Designing an antibody against isomaltosyltransferase

The target is isomaltosyltransferase (ctsY) from Sporosarcina globispora, possibly just one domain of it. The site spans short stretches of strand and neighbouring loops, with many polar side chains, some acidic, and a few hydrophobic ones.

The target sequence is: VEYEAEFGVQSGVSTNTNHAGYTGTGFVDGFETLGDNVAFDVSVKAAGTYTMKVRYSSGAGNGSRAIYVNNTKVTDLALPQTTSWDTWGTATFSVSLSTGLNTVKVSYDGTSSLGINFDNIAIV

The starting binder is an antibody Fv: VH: EVQLVESGGGLVQPGRSLRLSCAASGFTFDDYAIHWVRLAPGKGLEWVSGISWDSGSIGYADSVKGRFTISRDNAKNSLYLQMNSLRAEDTALYYCAKDQWGRKESYAFDVWGQGTTVTVSS VL: QSVVTQPPSASGSLGQSVTISCTGTSSDVGGYNQVSWYQQHPGKAPKLMIASVSKRPSGVPDRFSGSKSGNTASLTVSGLQAEDEADYYCSSYAGSNLVFGGGTKLTVL

Backbone model:
Amino acid sequence: VEYEAEFGVQSGVSTNTNHAGYTGTGFVDGFETLGDNVAFDVSVKAAGTYTMKVRYSSGAGNGSRAIYVNNTKVTDLALPQTTSWDTWGTATFSVSLSTGLNTVKVSYDGTSSLGINFDNIAIV
Amino acid sequence: EVQLVESGGGLVQPGRSLRLSCAASGFTFDDYAIHWVRLAPGKGLEWVSGISWDSGSIGYADSVKGRFTISRDNAKNSLYLQMNSLRAEDTALYYCAKDQWGRKESYAFDVWGQGTTVTVSS
Amino acid sequence: QSVVTQPPSASGSLGQSVTISCTGTSSDVGGYNQVSWYQQHPGKAPKLMIASVSKRPSGVPDRFSGSKSGNTASLTVSGLQAEDEADYYCSSYAGSNLVFGGGTKLTVL
Repeated sequence: VEYEAEFGVQSGVSTNTNHAGYTGTGFVDGFETLGDNVAFDVSVKAAGTYTMKVRYSSGAGNGSRAIYVNNTKVTDLALPQTTSWDTWGTATFSVSLSTGLNTVKVSYDGTSSLGINFDNIAIV
Repeated sequence: EVQLVESGGGLVQPGRSLRLSCAASGFTFDDYAIHWVRLAPGKGLEWVSGISWDSGSIGYADSVKGRFTISRDNAKNSLYLQMNSLRAEDTALYYCAKDQWGRKESYAFDVWGQGTTVTVSS
Repeated sequence: QSVVTQPPSASGSLGQSVTISCTGTSSDVGGYNQVSWYQQHPGKAPKLMIASVSKRPSGVPDRFSGSKSGNTASLTVSGLQAEDEADYYCSSYAGSNLVFGGGTKLTVL
């Protein structure tokens, strides 16, 4: 299941279309201020450890974003540099999810770096 | 303090050339795209050209393509506009302007210089 | 090439609201969220008031707001004050270049 970034709940960020290769109707950028994020309601049938992936572009260098689940930080996800802002990579992380609804955030916090283009997030 | 200072304007005859400079200070110049925007009497603001932080992406307005060349020297914190084959309609106050985002283009300009005047008249 | 249209003038009384339009095409205002608004007082450089359709930079009063519907972006200035009298320009990313509207002179009555 893929969750398009432009359909998540956006705080401090915006949907844009000025780079090629995104899925859906756009991508999200504008991570500038601590706490800027995109949030998703992710539902699972059983509690357990899941692998999730982020599709992104990081044209200026190795970036990072914090991942929060149910308002608890679970990792700083590395987003290695992509060849260009029109080239997309995938970064994966493991996360414990509770049965039913979980709020997953891709966030710019005090350990985050660089601008990135965020396309989607998915359970692998 | 973040500053952009333009220079090199003047009065020239049609068909001649001028080179504008923009000196930057107070920020890491090679992290930002910089643009030239001009203000002409009766026409308002017009985007002229832009260049990315590493010169890897360059754009020109159709009205200046083939006549103007934008460049930057990151070691000197300087932006340039070489203007060839000048026409009366190039008469304007020329600003340099900084994109607000580092190493990513927003196409919104948070810092502008005070401008340098170019007058093209016979 | 891309043309973005603004009314040449607008006016409102102190304390009222005014909205300035910025109309383009699906190749600029309608197609991208890189739409900005600038305020310019006589003899001064332009000042960024709105970026990304509706984002206010730090230090811009919340009586300035932006929005977009279809191919038209709008700047709304509420609670008009005398210092709001200025020229206002929109700009939009247009694929390989940036286009400005022709400007709107706002008069506060």

VH and VL mark the binder's heavy and light chains, each numbered sequentially. All structures and binding effects here, however believable, are computed rather than measured. Each trial edits the baseline, the best design so far, which at first has no reliably modelled position on the target.

What happens to binding with serine in place of VL Asn33 and leucine in place of VL Lys55, neither of which has a known contact? It is predicted to be impaired, so both edits are dropped. The variant cannot be placed reliably either, so contacts offer no explanation.

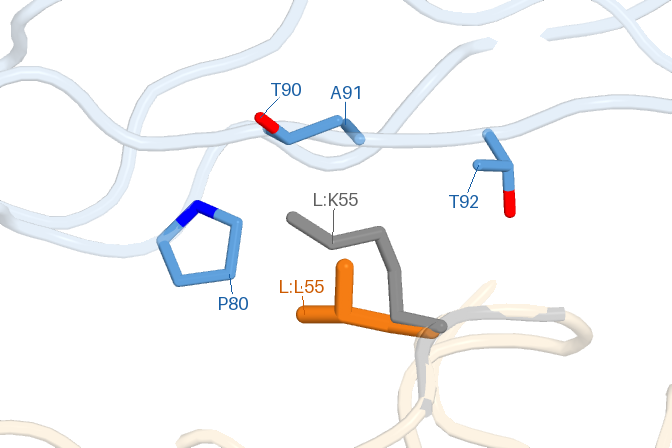
Leucine in place of VL Lys55, with the old binder laid onto the new pose: old side chain gray, new one orange, and target Pro80, Thr90, Ala91 and Thr92 blue. Each close-up shows one of several predicted models, with close polar atoms joined by dashes; the text goes by what most predictions agree on, which may be fewer bonds.

How does binding look with lysine in place of VH Trp101 and tyrosine in place of VL Ala51, whose partners are also unknown? Poor: predicted binding deteriorates. The pose remains uncertain, leaving the cause open, and the baseline stands.

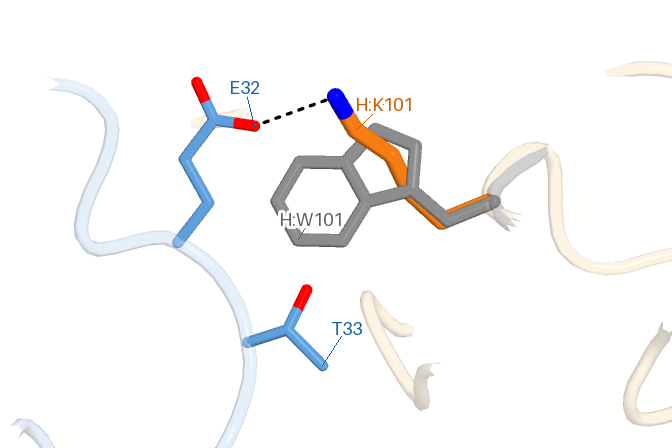
Lysine in place of VH Trp101, with target Glu32 and Thr33 and the old binder laid onto the new pose.

Would tyrosine in place of VL Gln34, in CDR-L1, and phenylalanine in place of VL Ala51, in the framework, tighten or loosen this ill-defined grip? Tighten it greatly, the prediction says, and both edits enter the baseline.

The antibody now has a credible pose. VL Tyr34 lies against target Asn16, Asn18 and Asp29 and hydrogen bonds to the latter two, while VL Phe51 only grazes target Glu32. Tyrosine plausibly suits this polar patch by offering both a flat ring and a hydroxyl, though the trial does not separate the edits.

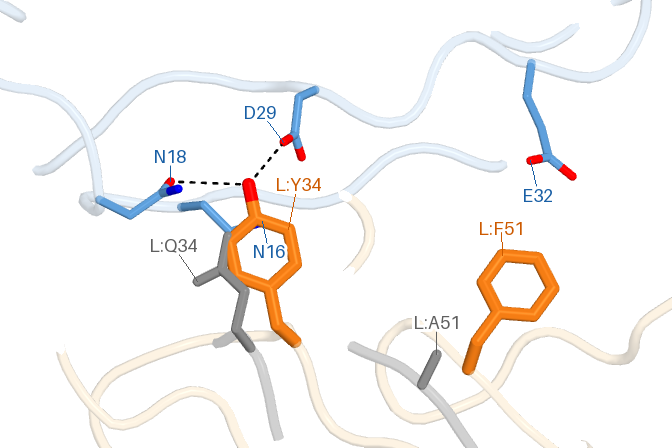
Tyrosine in place of VL Gln34 and phenylalanine in place of VL Ala51, with target Asn16, Asn18, Asp29 and Glu32.

Would one anticipate weaker binding with glutamate in place of VL Ser52, a CDR-L2 residue that brushes target Ser14? Yes, weaker binding is predicted, and serine stays. The glutamate sits near target Asp29, and repulsion between their negative charges probably outweighs the contacts gained elsewhere.

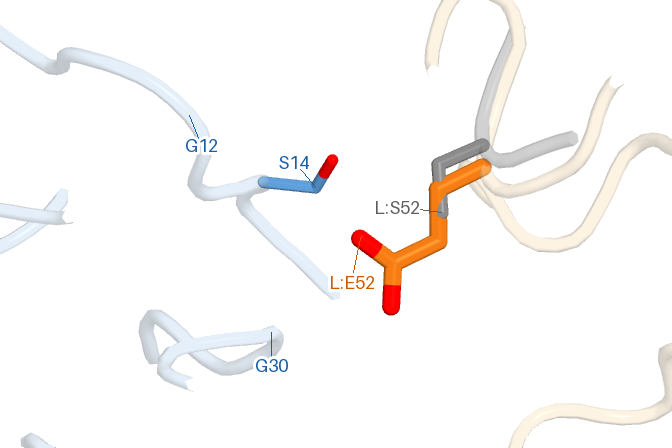
Glutamate in place of VL Ser52, with target Gly12, Ser14 and Gly30.

Is the binder tighter or looser with methionine in place of VH Trp101 and glutamine in place of VL Tyr34? The tryptophan, in CDR-H3, rests on target Gly30 and Glu32 and hydrogen bonds to the latter, while the tyrosine covers target Asn16, Asn18 and Asp29. The variant is predicted to be far looser and is discarded. It has no dependable pose, perhaps because two rings that both pack and hydrogen bond vanish together.

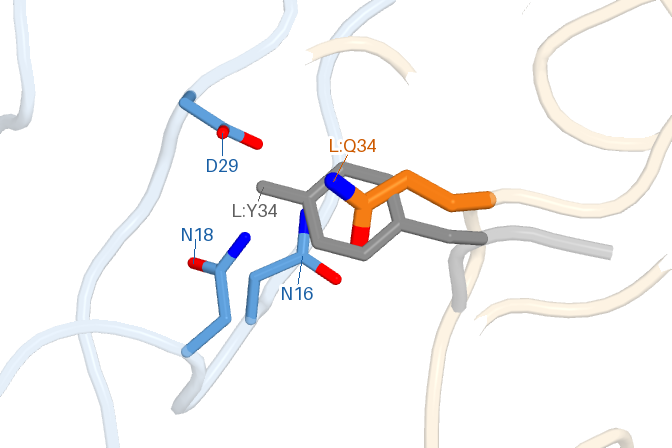
Glutamine in place of VL Tyr34, with target Asn16, Asn18 and Asp29.

Would you keep or drop a variant with glycine in place of VH Trp53 and glutamine in place of VL Tyr34? This CDR-H2 tryptophan skims target Ala60 and Trp85, and the tyrosine holds the same polar patch. Drop it: predicted binding suffers badly, and the pose becomes uncertain. The shared loss of VL Tyr34 is a likely cause in both trials, although neither tests it alone.

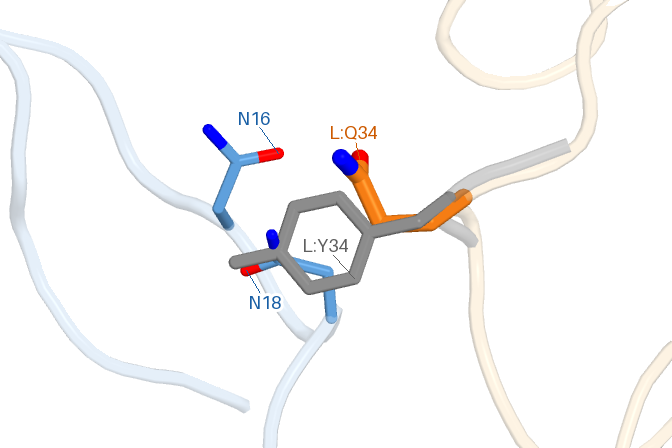
Glutamine in place of VL Tyr34, with target Asn16 and Asn18 and the old binder laid onto the new pose.

What is the outcome of tyrosine in place of VL Ser52, with its slight touch on target Ser14? Greatly improved binding is predicted, and the edit joins the baseline.

VL Tyr52 spreads over target Val13, Ser14, Asp29 and Gly30, hydrogen bonding to the backbones of the last three and to the Asp29 side chain. A large neutral residue seems to fill space that serine leaves empty, without glutamate's repulsion. Elsewhere, VH Trp53 and Arg103 engage target Trp85, and VL Tyr34 adds a hydrogen bond to target Asn16, though VH Trp101 lifts off target Gly30.

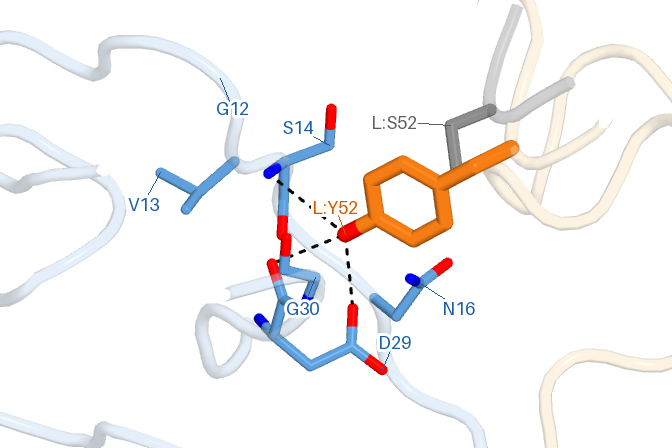
Tyrosine in place of VL Ser52, with target Val13, Ser14, Asp29 and Gly30.

How do isoleucine in place of VH Gly102 and asparagine in place of VL Tyr34 look for binding? The CDR-H3 glycine just reaches target Ala60, while the tyrosine hydrogen bonds to target Asn16, Asn18 and Asp29. Very poor: computed binding deteriorates sharply, and the baseline stands. No trustworthy pose remains. Asparagine may be too short to replace the ring, but isoleucine could also disturb its own loop.

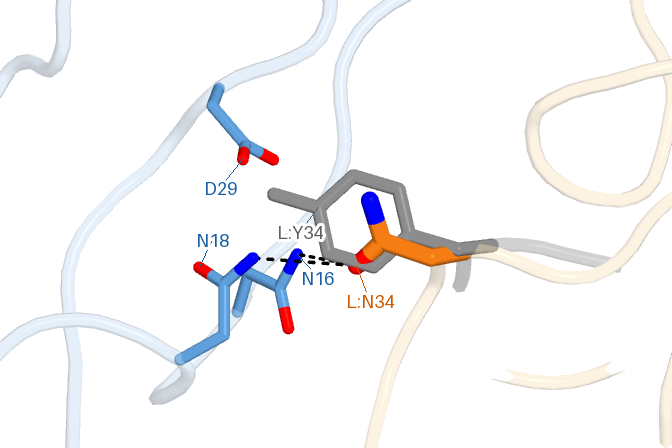
Asparagine in place of VL Tyr34, with target Asn16, Asn18 and Asp29.

Would serine in place of VL Tyr32 and leucine in place of VL Asn33 tighten or loosen the grip? In CDR-L1, the tyrosine leans on target Asn18. The asparagine meets target Ser14 and hydrogen bonds to the Thr15 backbone and, through its own backbone, to Asn16. The grip is predicted to loosen greatly, so neither edit is kept. The pose is no longer clear, which could reflect the lost ring, the lost polar side chain or both.

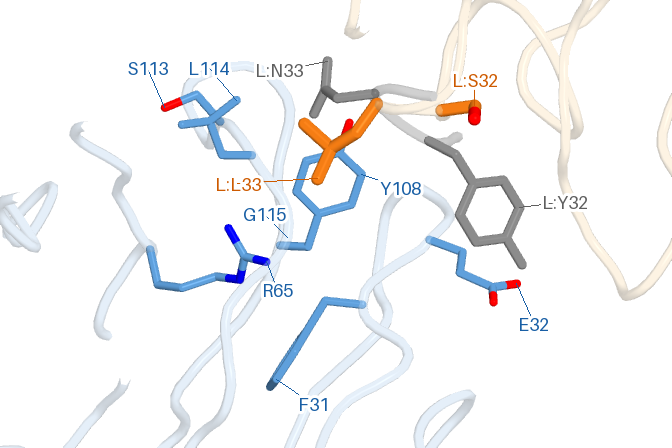
Serine in place of VL Tyr32 and leucine in place of VL Asn33, with target residues including Phe31, Glu32, Arg65 and Leu114 and the old binder laid onto the new pose.

Should we expect weaker binding with arginine in place of VH Gln100, which has no lasting target contact, and tyrosine in place of VH Gly102, which grazes target Ala60? No, better binding is expected, and both edits enter the baseline.

VH Arg100 forms a salt bridge with target Glu32, and VH Tyr102 covers the hydrophobic target residues Ala60 and Leu114. Among other shifts, VH Glu105 gives up contacts with target Asn18 and His19 but escapes the like charge of Asp29. Charge pairing and added packing may both contribute.

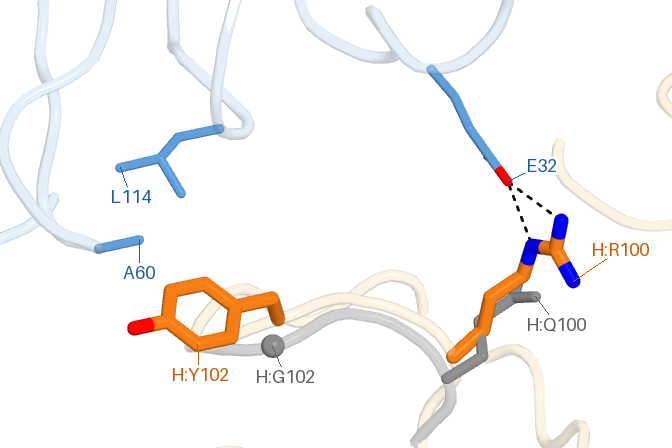
Arginine in place of VH Gln100 and tyrosine in place of VH Gly102, with target Glu32, Ala60 and Leu114.

Is the binder tighter or looser with serine in place of VL Asn33, which runs along target Ser14, Thr15 and Asn16? Neither: predicted affinity roughly matches the baseline, which keeps asparagine. Serine preserves the backbone bond to target Asn16 and makes its own hydrogen bonds to Ser14 and Asn16, apparently offsetting the contacts lost.

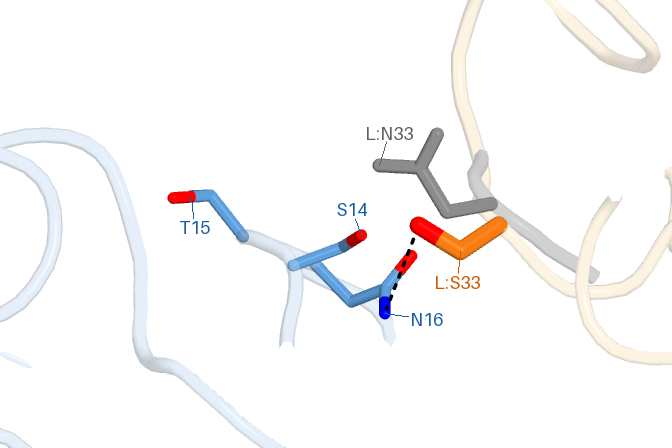
Serine in place of VL Asn33, with target Ser14, Thr15 and Asn16.

Would you keep tyrosine in place of VH Arg100 together with methionine in place of VH Arg103? The first arginine pairs with target Glu32, while the second rests on target Ala60 and bonds through its backbone to Trp85. Drop them, since predicted binding suffers. Methionine preserves both contacts at its position, but tyrosine only brushes target Glu32. The missing salt bridge is a likely cause, though two positive charges go at once and other contacts shift.

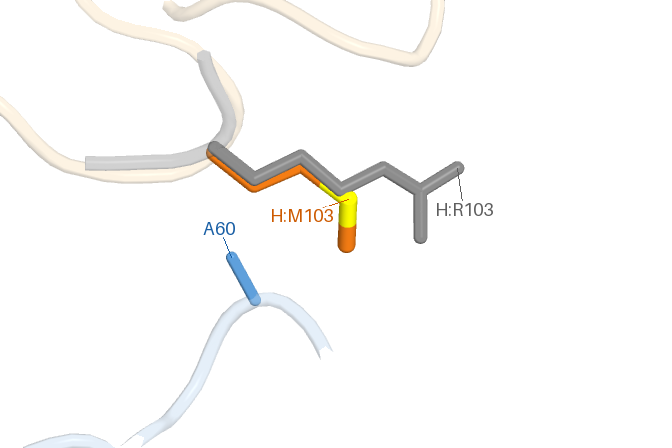
Methionine in place of VH Arg103, with target Ala60.

What does leucine in place of VH Tyr107, a CDR-H3 residue in faint contact with target Asn18, do to binding? Predicted binding is essentially unchanged, and the baseline keeps tyrosine. Leucine makes no persistent target contact, suggesting that this position contributes little directly.

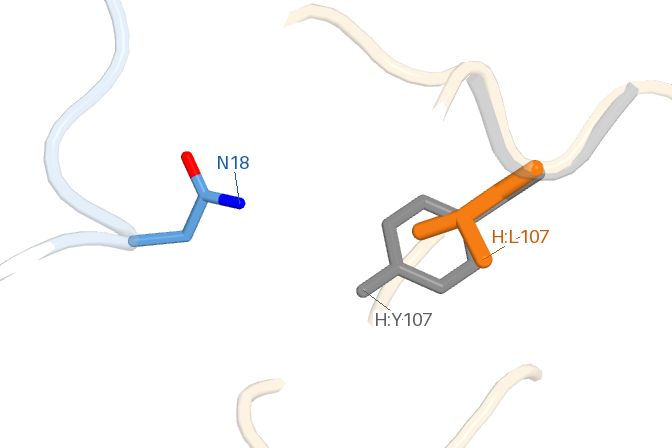
Leucine in place of VH Tyr107, with target Asn18.

How does binding look with aspartate in place of VH Arg103, the partner of target Ala60 and Trp85? Very poor: modelled binding falls steeply, and arginine stays. Without a reliable pose the reason is uncertain, but a short, negative side chain probably fits badly at an already acidic site.

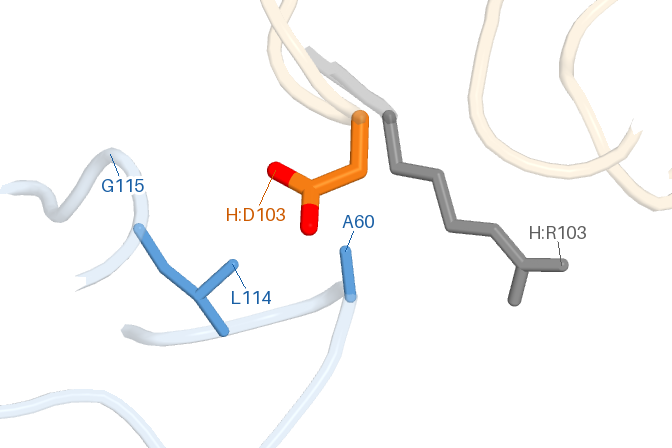
Aspartate in place of VH Arg103, with target Ala60, Leu114 and Gly115.

The best design overall carries VH Arg100 and Tyr102 with VL Tyr34, Phe51 and Tyr52. It has a confidently modelled interface and is predicted to bind far better than the start.

Its sequence is: VH: EVQLVESGGGLVQPGRSLRLSCAASGFTFDDYAIHWVRLAPGKGLEWVSGISWDSGSIGYADSVKGRFTISRDNAKNSLYLQMNSLRAEDTALYYCAKDRWYRKESYAFDVWGQGTTVTVSS VL: QSVVTQPPSASGSLGQSVTISCTGTSSDVGGYNYVSWYQQHPGKAPKLMIFYVSKRPSGVPDRFSGSKSGNTASLTVSGLQAEDEADYYCSSYAGSNLVFGGGTKLTVL

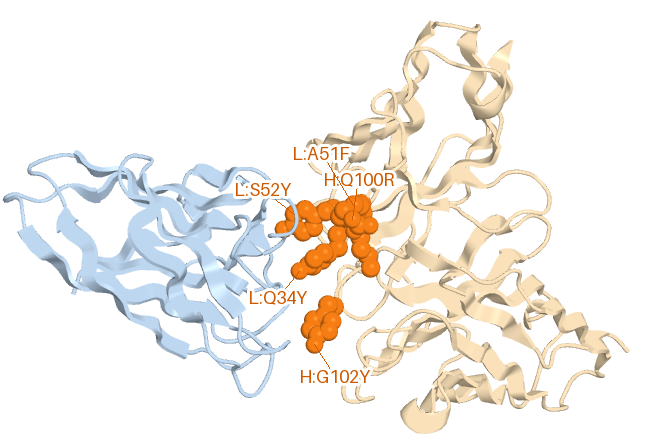
The whole final complex, with the target pale blue, the binder pale orange and side chains that differ from the start as orange spheres.

Against this target, the predictions favor rings that can also hydrogen bond around target Asp29. The clearest case is tyrosine at VL 52, tested alone, followed by tyrosine at VL 34, supported only by paired edits. Beside them, VL 33 accepts a small polar residue, either asparagine or serine, and VL Tyr32 supplies packing against target Asn18.

In CDR-H3, they favor arginine at VH 100 facing target Glu32, together with tyrosine at VH 102 over target Ala60 and Leu114, while VH Trp101 adds packing and a hydrogen bond. Modelled salt bridges from VH Lys104 to target Asp29 and from VL Lys55 to target Asp36 fit the same preference for positive charge, though neither is tested alone. The predictions argue against acidic residues at VL 52 or VH 103, and against trading the central aromatic rings for smaller side chains.